# Fitting a minibinder to DNA polymerase III subunit chi

The binder covers a surface of *Haemophilus influenzae* DNA polymerase III subunit chi where a helix gives way to loops. A tryptophan, a phenylalanine, a tyrosine and several prolines offer nonpolar contacts, while acidic side chains and backbone groups offer polar ones.

Target sequence: MAKTAQFYILTENCTLTVEEIACNLAASIWRSGKKVLISCESEAQALEIDERLWQRDPNEFVPHNLSGEATQYPTPIEISWLGKRNLQRRDLLINLQQEIPDFSHSFTQIIDFVPKDDALKTQARERYKQLRLQGWNLSTENVG

Starting 64-residue minibinder: STAALLERVEVKVIEFRSGGKPRVLIRATLEGKTLEFVIKNPEEVTVNAAVDYMKQQVVEEVRQ

Predicted structure:
Amino acid sequence: MAKTAQFYILTENCTLTVEEIACNLAASIWRSGKKVLISCESEAQALEIDERLWQRDPNEFVPHNLSGEATQYPTPIEISWLGKRNLQRRDLLINLQQEIPDFSHSFTQIIDFVPKDDALKTQARERYKQLRLQGWNLSTENVG
Amino acid sequence: STAALLERVEVKVIEFRSGGKPRVLIRATLEGKTLEFVIKNPEEVTVNAAVDYMKQQVVEEVRQ
């Protein structure tokens, strides 16, 4: 399987946060039949994602769980953060961490983001270069 | 048939609290297979959507 990484670029006019976009993408990707890991920089970010997914329109129910939550059913969307992840394999990584996670090698698809802030843009460009050097097929799409 | 299997799923919905916040455990059982899922939105429409989802999942487990 070819390894692909897509960067979503938040334009000046974008009114959505990275967290909102990640939730919408996770829902869409799950509905397409894939299992998703959302990898957050912090527990606080993971809890925000978790809450946003529970507050979605009930007609758009999105089964998900935080890493470490006890369940006898592994949901199709897991939300993790630095130092906390279940071992179950997943199809697609939505990366919210400042650096590409070490476990990214186990995925065939990555989604990443280019935020508006100049310092964060610089970090995103570094992630893009790292993924290209590792042989990922890269693409970009503007949001906003 | 999938419709017949769905009607045979036994579902338990158990309300509880964790950290002072409401939670709902959904347990779906069919032909000796049991799946459990905890949701953090106790609204009736969300519970119903989760129940429907879990019925489908346990049927898929049995059909494998």

The binder meets this surface with its third strand, its second helix and the loop between them. Every effect on binding described here comes from a calculation on computed structures, not from an experiment. Each mutant is built from the running best and compared with it.

## The strand, loop and helix

The first mutant has tyrosine in place of both Glu36, whose backbone hydrogen-bonds to target Thr71, and Val45, which rests on target Pro58. The pair is predicted to impair binding and is dropped. Tyr36 keeps the backbone bond and lies against target Ala70, Thr71 and Gln72, while Tyr45 reaches target Asn59 and Glu60. These added contacts do not explain the loss.

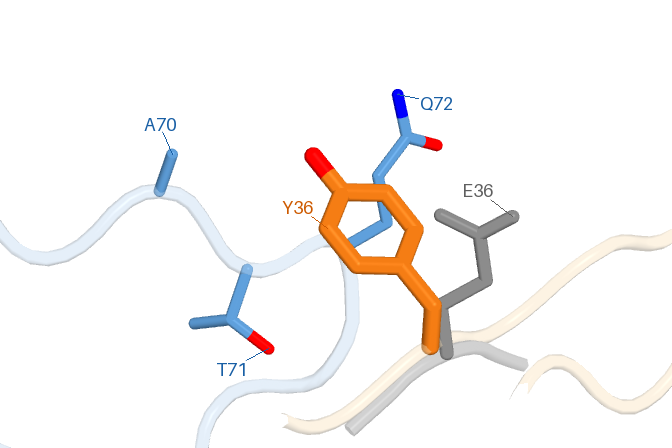
Tyrosine in place of Glu36 beside target Ala70, Thr71 and Gln72, with the old side chain gray, the new one orange and the target's residues blue. Throughout, dashed lines are the polar contacts of just the one model drawn; the text goes by what most predictions agree on, which may be fewer bonds.

Next come tyrosine in place of Phe37, arginine in place of Asn41 and leucine in place of Thr46. Phe37, on the strand, contacts target Trp54, Pro63 and Thr75; Asn41, in the loop, bonds to the backbone of target Trp54; and Thr46, on the helix, grazes target Pro58 and Phe61. The modelled interface improves slightly, making this the running best. Tyr37 hydrogen-bonds to the backbone of target His64, Arg41 bonds to the backbone of target Trp54, Gln55 and Arg56, and Leu46 settles against target Trp54, Pro58 and Phe61. Any of the three could contribute.

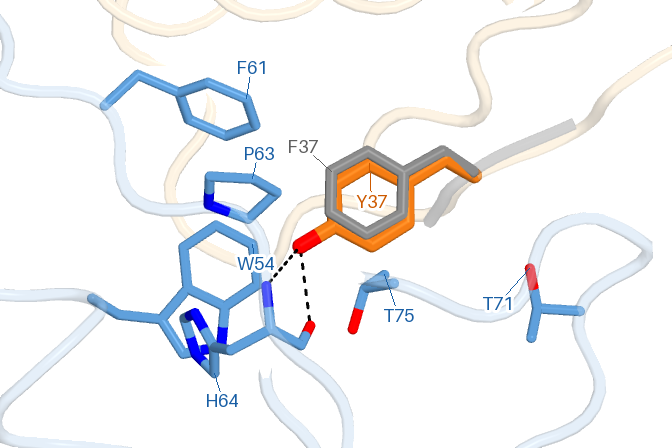
Tyrosine in place of Phe37, among target Trp54, Phe61, His64 and Thr75.

On the helix, a mutant carries lysine in place of Val45, which now touches target Pro58 and Asn59, and glutamate in place of Asp52, which has no lasting target contact. Predicted binding is essentially unchanged, and the running best stands. Lys45 only brushes those two target residues and Glu52 finds no partner, suggesting that the valine's packing is dispensable.

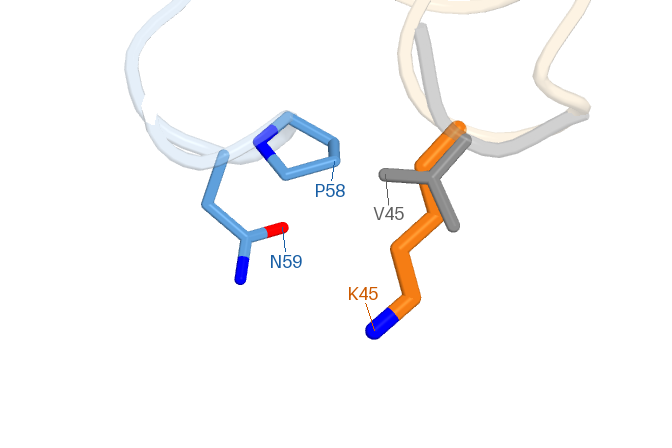
Lysine in place of Val45, near target Pro58 and Asn59.

Serine in place of Tyr37 is paired with methionine in place of Tyr53. Tyr37 lies against target Trp54, Phe61 and Thr75, and Tyr53, on the helix, against target Trp30, Phe61, Pro63 and Tyr73. The changes are predicted to weaken binding greatly and are discarded. The binder shifts, with Ser37 bonding to target Asn65 and Met53 out of contact with target Tyr73. The two rings probably help seat the binder, though their roles are not separated.

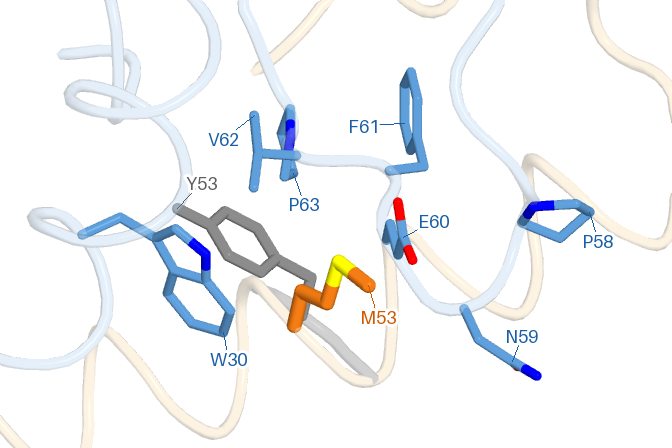
Methionine in place of Tyr53, with the old binder laid onto the new pose, near target Trp30, Phe61 and Pro63.

## Around target Trp54, Pro58 and Phe61

Lysine in place of Val45 returns, now with valine in place of Glu43. Val45 contacts target Pro58 and Asn59, whereas Glu43, in the loop, hardly reaches that proline. This combination is computed to be favorable and becomes the running best. Val43 sits against target Pro58, and Lys45 makes only glancing contact. Since the lysine appeared earlier in a neutral mutant, the likelier source of the gain is the nonpolar valine meeting the proline ring.

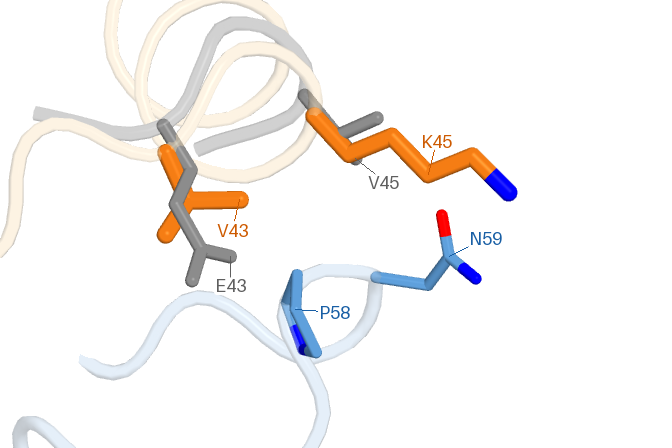
Lysine in place of Val45 and valine in place of Glu43, beside target Pro58 and Asn59.

The following mutant has valine in place of Ile39, a strand residue against target Trp54, and asparagine in place of Ala49, a helix residue against target Phe61. It is predicted to boost binding, and both changes are carried forward. Both contacts survive, Asn49 adds a hydrogen bond to the backbone of target Pro58, and binder Lys45 now leans on that proline. The amide's bond, an easier fit for the smaller valine, or both may be responsible.

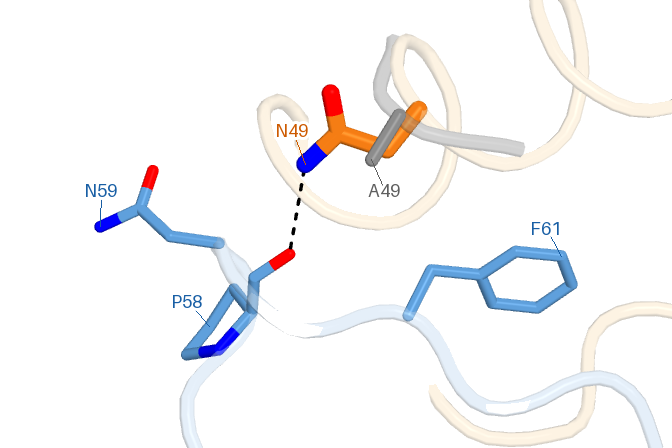
Asparagine in place of Ala49, with target Pro58, Asn59 and Phe61.

On the strand, tyrosine in place of Val38 accompanies leucine in place of Val39. Val38 skims target Trp54, and Val39 presses against it. The modelled interface deteriorates sharply, so both valines stay. Tyr38 reaches target Ala70 and Leu39 still meets the tryptophan, but binder Arg41 exchanges its bonds to the backbone of target Trp54 and Arg56 for a salt bridge with target Glu51. Extra bulk on the strand may displace the neighbouring loop.

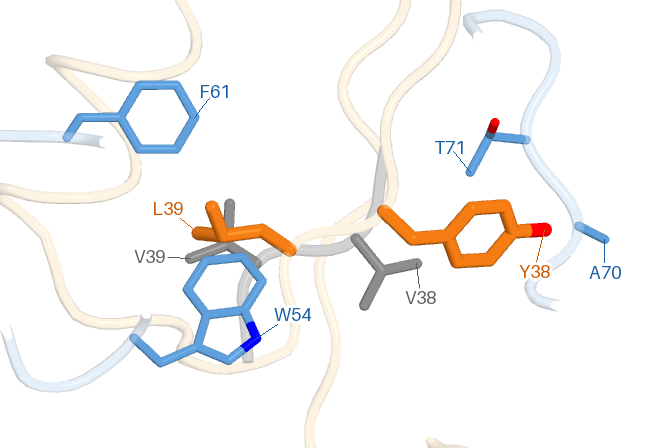
Tyrosine in place of Val38 and leucine in place of Val39, near target Trp54 and Ala70.

Another mutant puts leucine in place of Lys45, which touches target Pro58 and Asn59, and threonine in place of Leu46, which spans target Trp54, Pro58 and Phe61. The changes are predicted to diminish binding and are not kept. Leu45 retains only the proline contact, and Thr46 scarcely reaches any of its three neighbours. Threonine is plausibly too short and polar for this patch, although position 45 may share the cost.

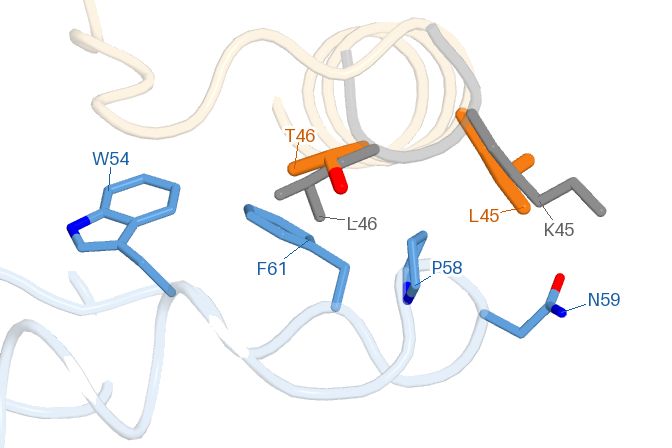
Threonine in place of Leu46 and leucine in place of Lys45, by target Trp54, Pro58, Asn59 and Phe61.

Histidine in place of Arg41 comes with alanine in place of Lys45 and lysine in place of Arg63. Arg41 bonds along the target backbone from Trp54 to Arg56, Lys45 covers target Pro58 and Asn59, and Arg63 has no consistent partner. The set is computed to be probably unfavorable, and the running best remains. His41 touches target Trp54 without any of the arginine's hydrogen bonds, and Ala45 loses target Asn59. Shorter reach at either position could account for a decline.

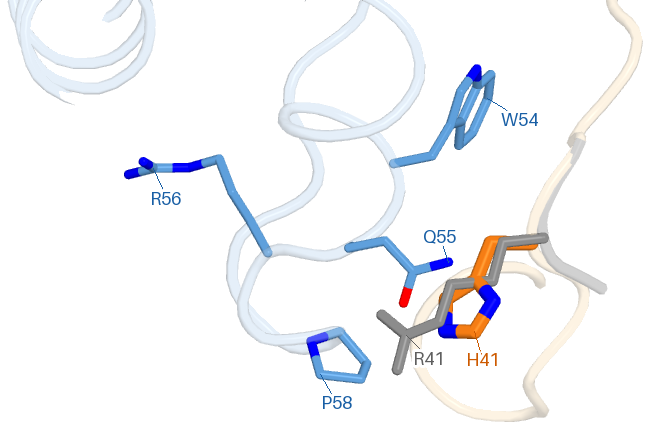
Histidine in place of Arg41, beside target Trp54, Gln55 and Arg56.

The helix next receives phenylalanine in place of Asn49 and tryptophan in place of both Ala50 and Met54. Binder Asn49 and Ala50 lie against target Phe61, with Asn49 also bonding to target Pro58, while binder Met54 has no regular contact. The changes are predicted to impair binding severely and are set aside. The model cannot place this binder reliably, so no new contacts can be read. Large rings may simply not fit where small residues face target Phe61.

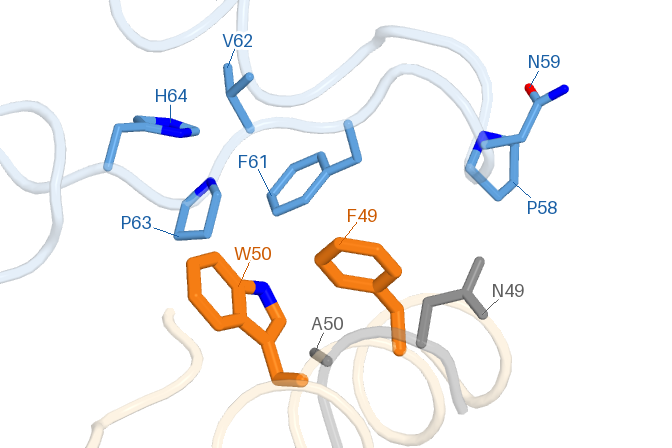
Tryptophan in place of Ala50 and phenylalanine in place of Asn49, near target Pro58, Phe61 and Pro63.

Back on the strand, methionine in place of Tyr37 joins tryptophan in place of Val39. Both old residues contact target Trp54, and Tyr37 also meets target Phe61, Thr75 and the His64 backbone. The result is computed to be highly unfavorable, and neither change is retained. Again, no dependable arrangement of the complex emerges. Losing the tyrosine, crowding position 39, or both would agree with the earlier strand mutants.

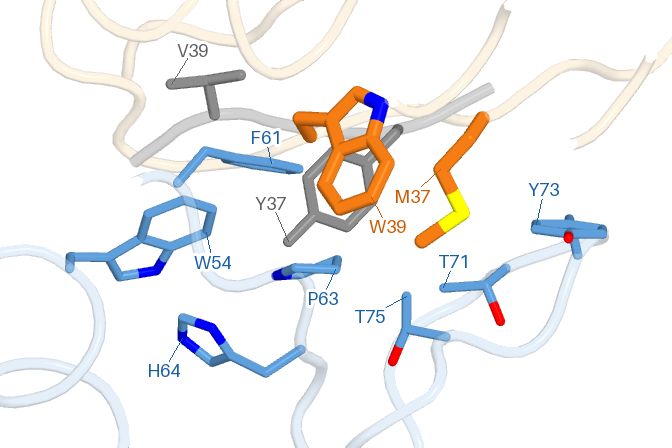
Methionine in place of Tyr37 and tryptophan in place of Val39, among target Trp54, Phe61, His64 and Thr75.

## The binder's charged loop and the edge near target Tyr73

One mutant combines asparagine in place of Thr34, methionine in place of Leu35 and arginine in place of Lys40. Thr34 grazes target Gln72, Leu35 rests on target Tyr73, and Lys40 lies against target Trp54 while forming salt bridges with target Asp50 and Glu69. Together they are predicted to weaken binding markedly, leaving the running best as it is. Met35 and Arg40 reproduce the old contacts, and binder Arg41 loses its bond to target Arg56. So small a difference does not explain so large a drop.

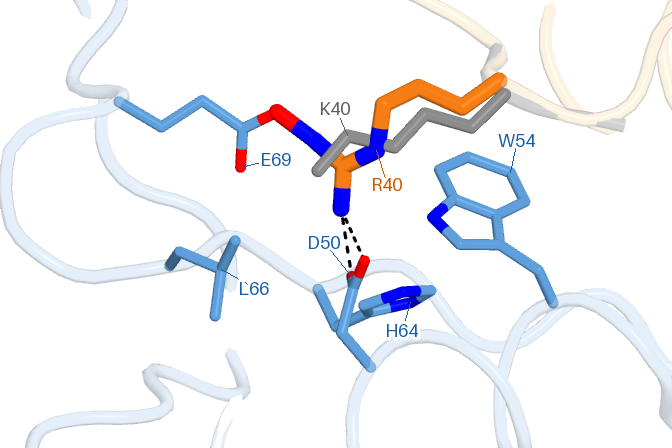
Arginine in place of Lys40, with target Asp50, Trp54 and Glu69.

Lysine in place of Arg41 is then tried with tryptophan in place of Tyr53. Arg41 holds the target backbone and the Gln55 side chain, and Tyr53 now contacts target Phe61 and Pro63. The modelled interface holds about level, and the running best is retained. Lys41 keeps the bond to target Gln55 but loses those to the backbone, while Trp53 extends to target Tyr73, Thr75 and Pro76. The broader ring may offset a loss in the loop, or both changes may be nearly neutral.

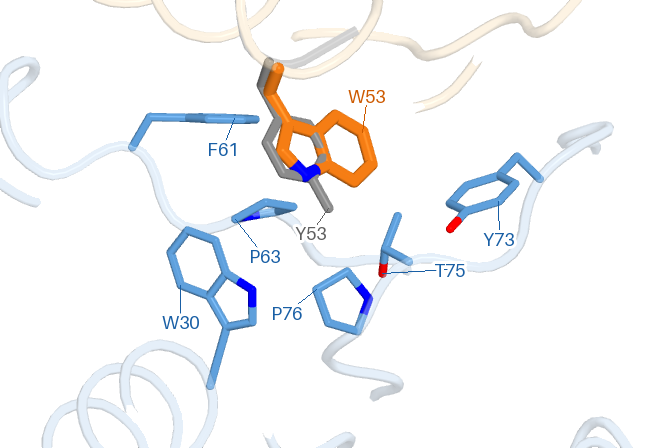
Tryptophan in place of Tyr53, among target Phe61, Pro63, Tyr73, Thr75 and Pro76.

A further mutant has histidine in place of Glu36, now only lightly touching target Thr71 to Tyr73, and serine in place of Arg41, the partner of target Trp54 to Arg56. It is predicted to diminish binding and is not adopted. His36 makes a backbone bond to target Thr71 and touches target Gln72, but Ser41 merely contacts target Trp54. Serine seems too short to replace the arginine's hydrogen bonds.

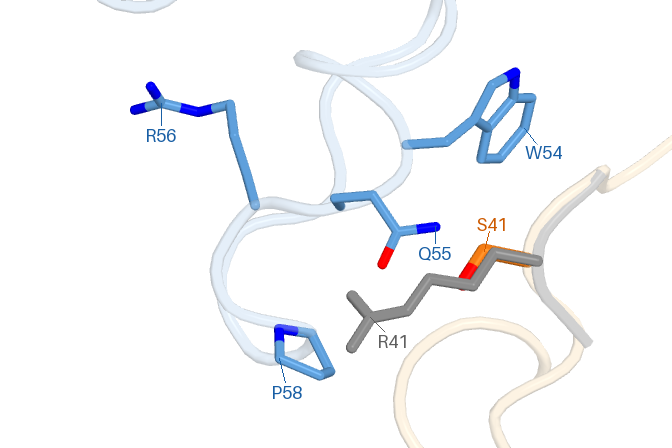
Serine in place of Arg41, near target Trp54, Gln55 and Arg56.

Isoleucine in place of Leu35, asparagine in place of Arg41 and leucine in place of Lys45 are made together. The old residues meet, respectively, target Tyr73, target Trp54 to Arg56, and target Pro58 and Asn59. The modelled interface deteriorates, and the changes are dropped. Ile35 keeps its contact, but Asn41 bonds only to target Trp54 and Leu45 loses target Asn59. Reduced reach is again a reasonable inference.

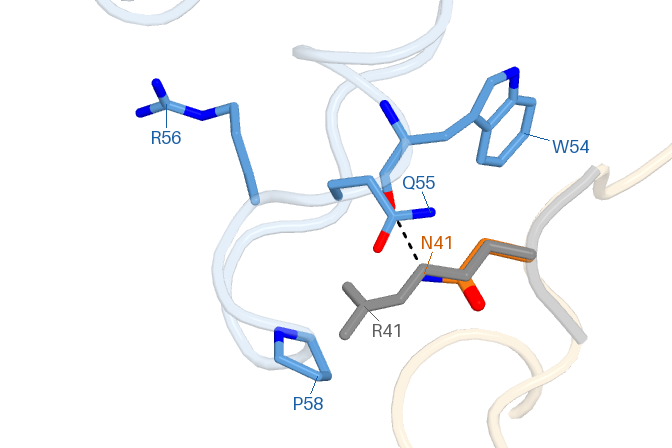
Asparagine in place of Arg41, alongside target Trp54, Gln55 and Arg56.

Serine in place of Thr34, which skims target Gln72, is combined with tyrosine in place of Lys45, which lies on target Pro58 and Asn59. The pair is computed to be unfavorable and is not kept. Ser34 behaves much like the threonine, while Tyr45 bonds to the backbone of target Asn59 and leaves the proline. Binder Arg41 again turns to target Glu51, giving up its bonds to target Trp54 and Arg56. That salt bridge appears to be poor compensation.

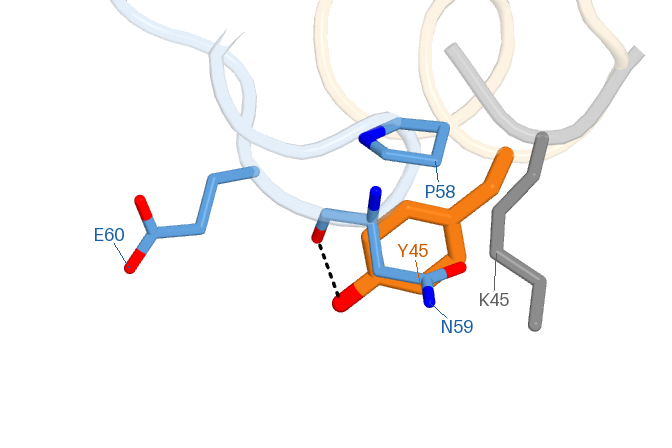
Tyrosine in place of Lys45, by target Pro58, Asn59 and Glu60.

## The interface as a whole

The best design overall differs from the start by Tyr37, Val39, Arg41, Val43, Lys45, Leu46 and Asn49. Together these changes are predicted to strengthen binding greatly, and the interface is modelled with confidence.

Final sequence: STAALLERVEVKVIEFRSGGKPRVLIRATLEGKTLEYVVKRPVEKLVNNAVDYMKQQVVEEVRQ

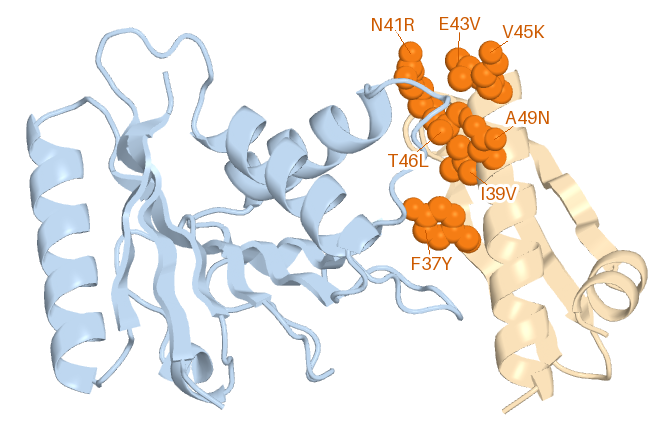
The whole final complex, with the target pale blue, the binder pale orange and the side chains that differ from the start as orange spheres.

The predictions favor a binder that covers target Trp54, Pro58 and Phe61 with modest nonpolar side chains: valine at 39 and 43, leucine at 46 and alanine at 50. They also favor aromatic rings at 37 and 53, with tyrosine at 37 and tyrosine or possibly tryptophan at 53. Binder Leu35 and Gln57 cover target Tyr73, although Gln57 is never varied.

The favored polar side chains largely address the target's backbone: binder Tyr37 reaches target His64, Asn49 reaches target Pro58, and the long Arg41 reaches target Trp54 to Arg56. Lysine suits position 40, between target Asp50 and Glu69, and is tolerated at 45.

The predictions argue against losing the rings at 37 and 53, shortening 41 or 46, placing tyrosine at 45, and putting bulky residues at 38, 39, 49 or 50. Because the changes come in groups, these preferences are firmer for the combinations than for any single position.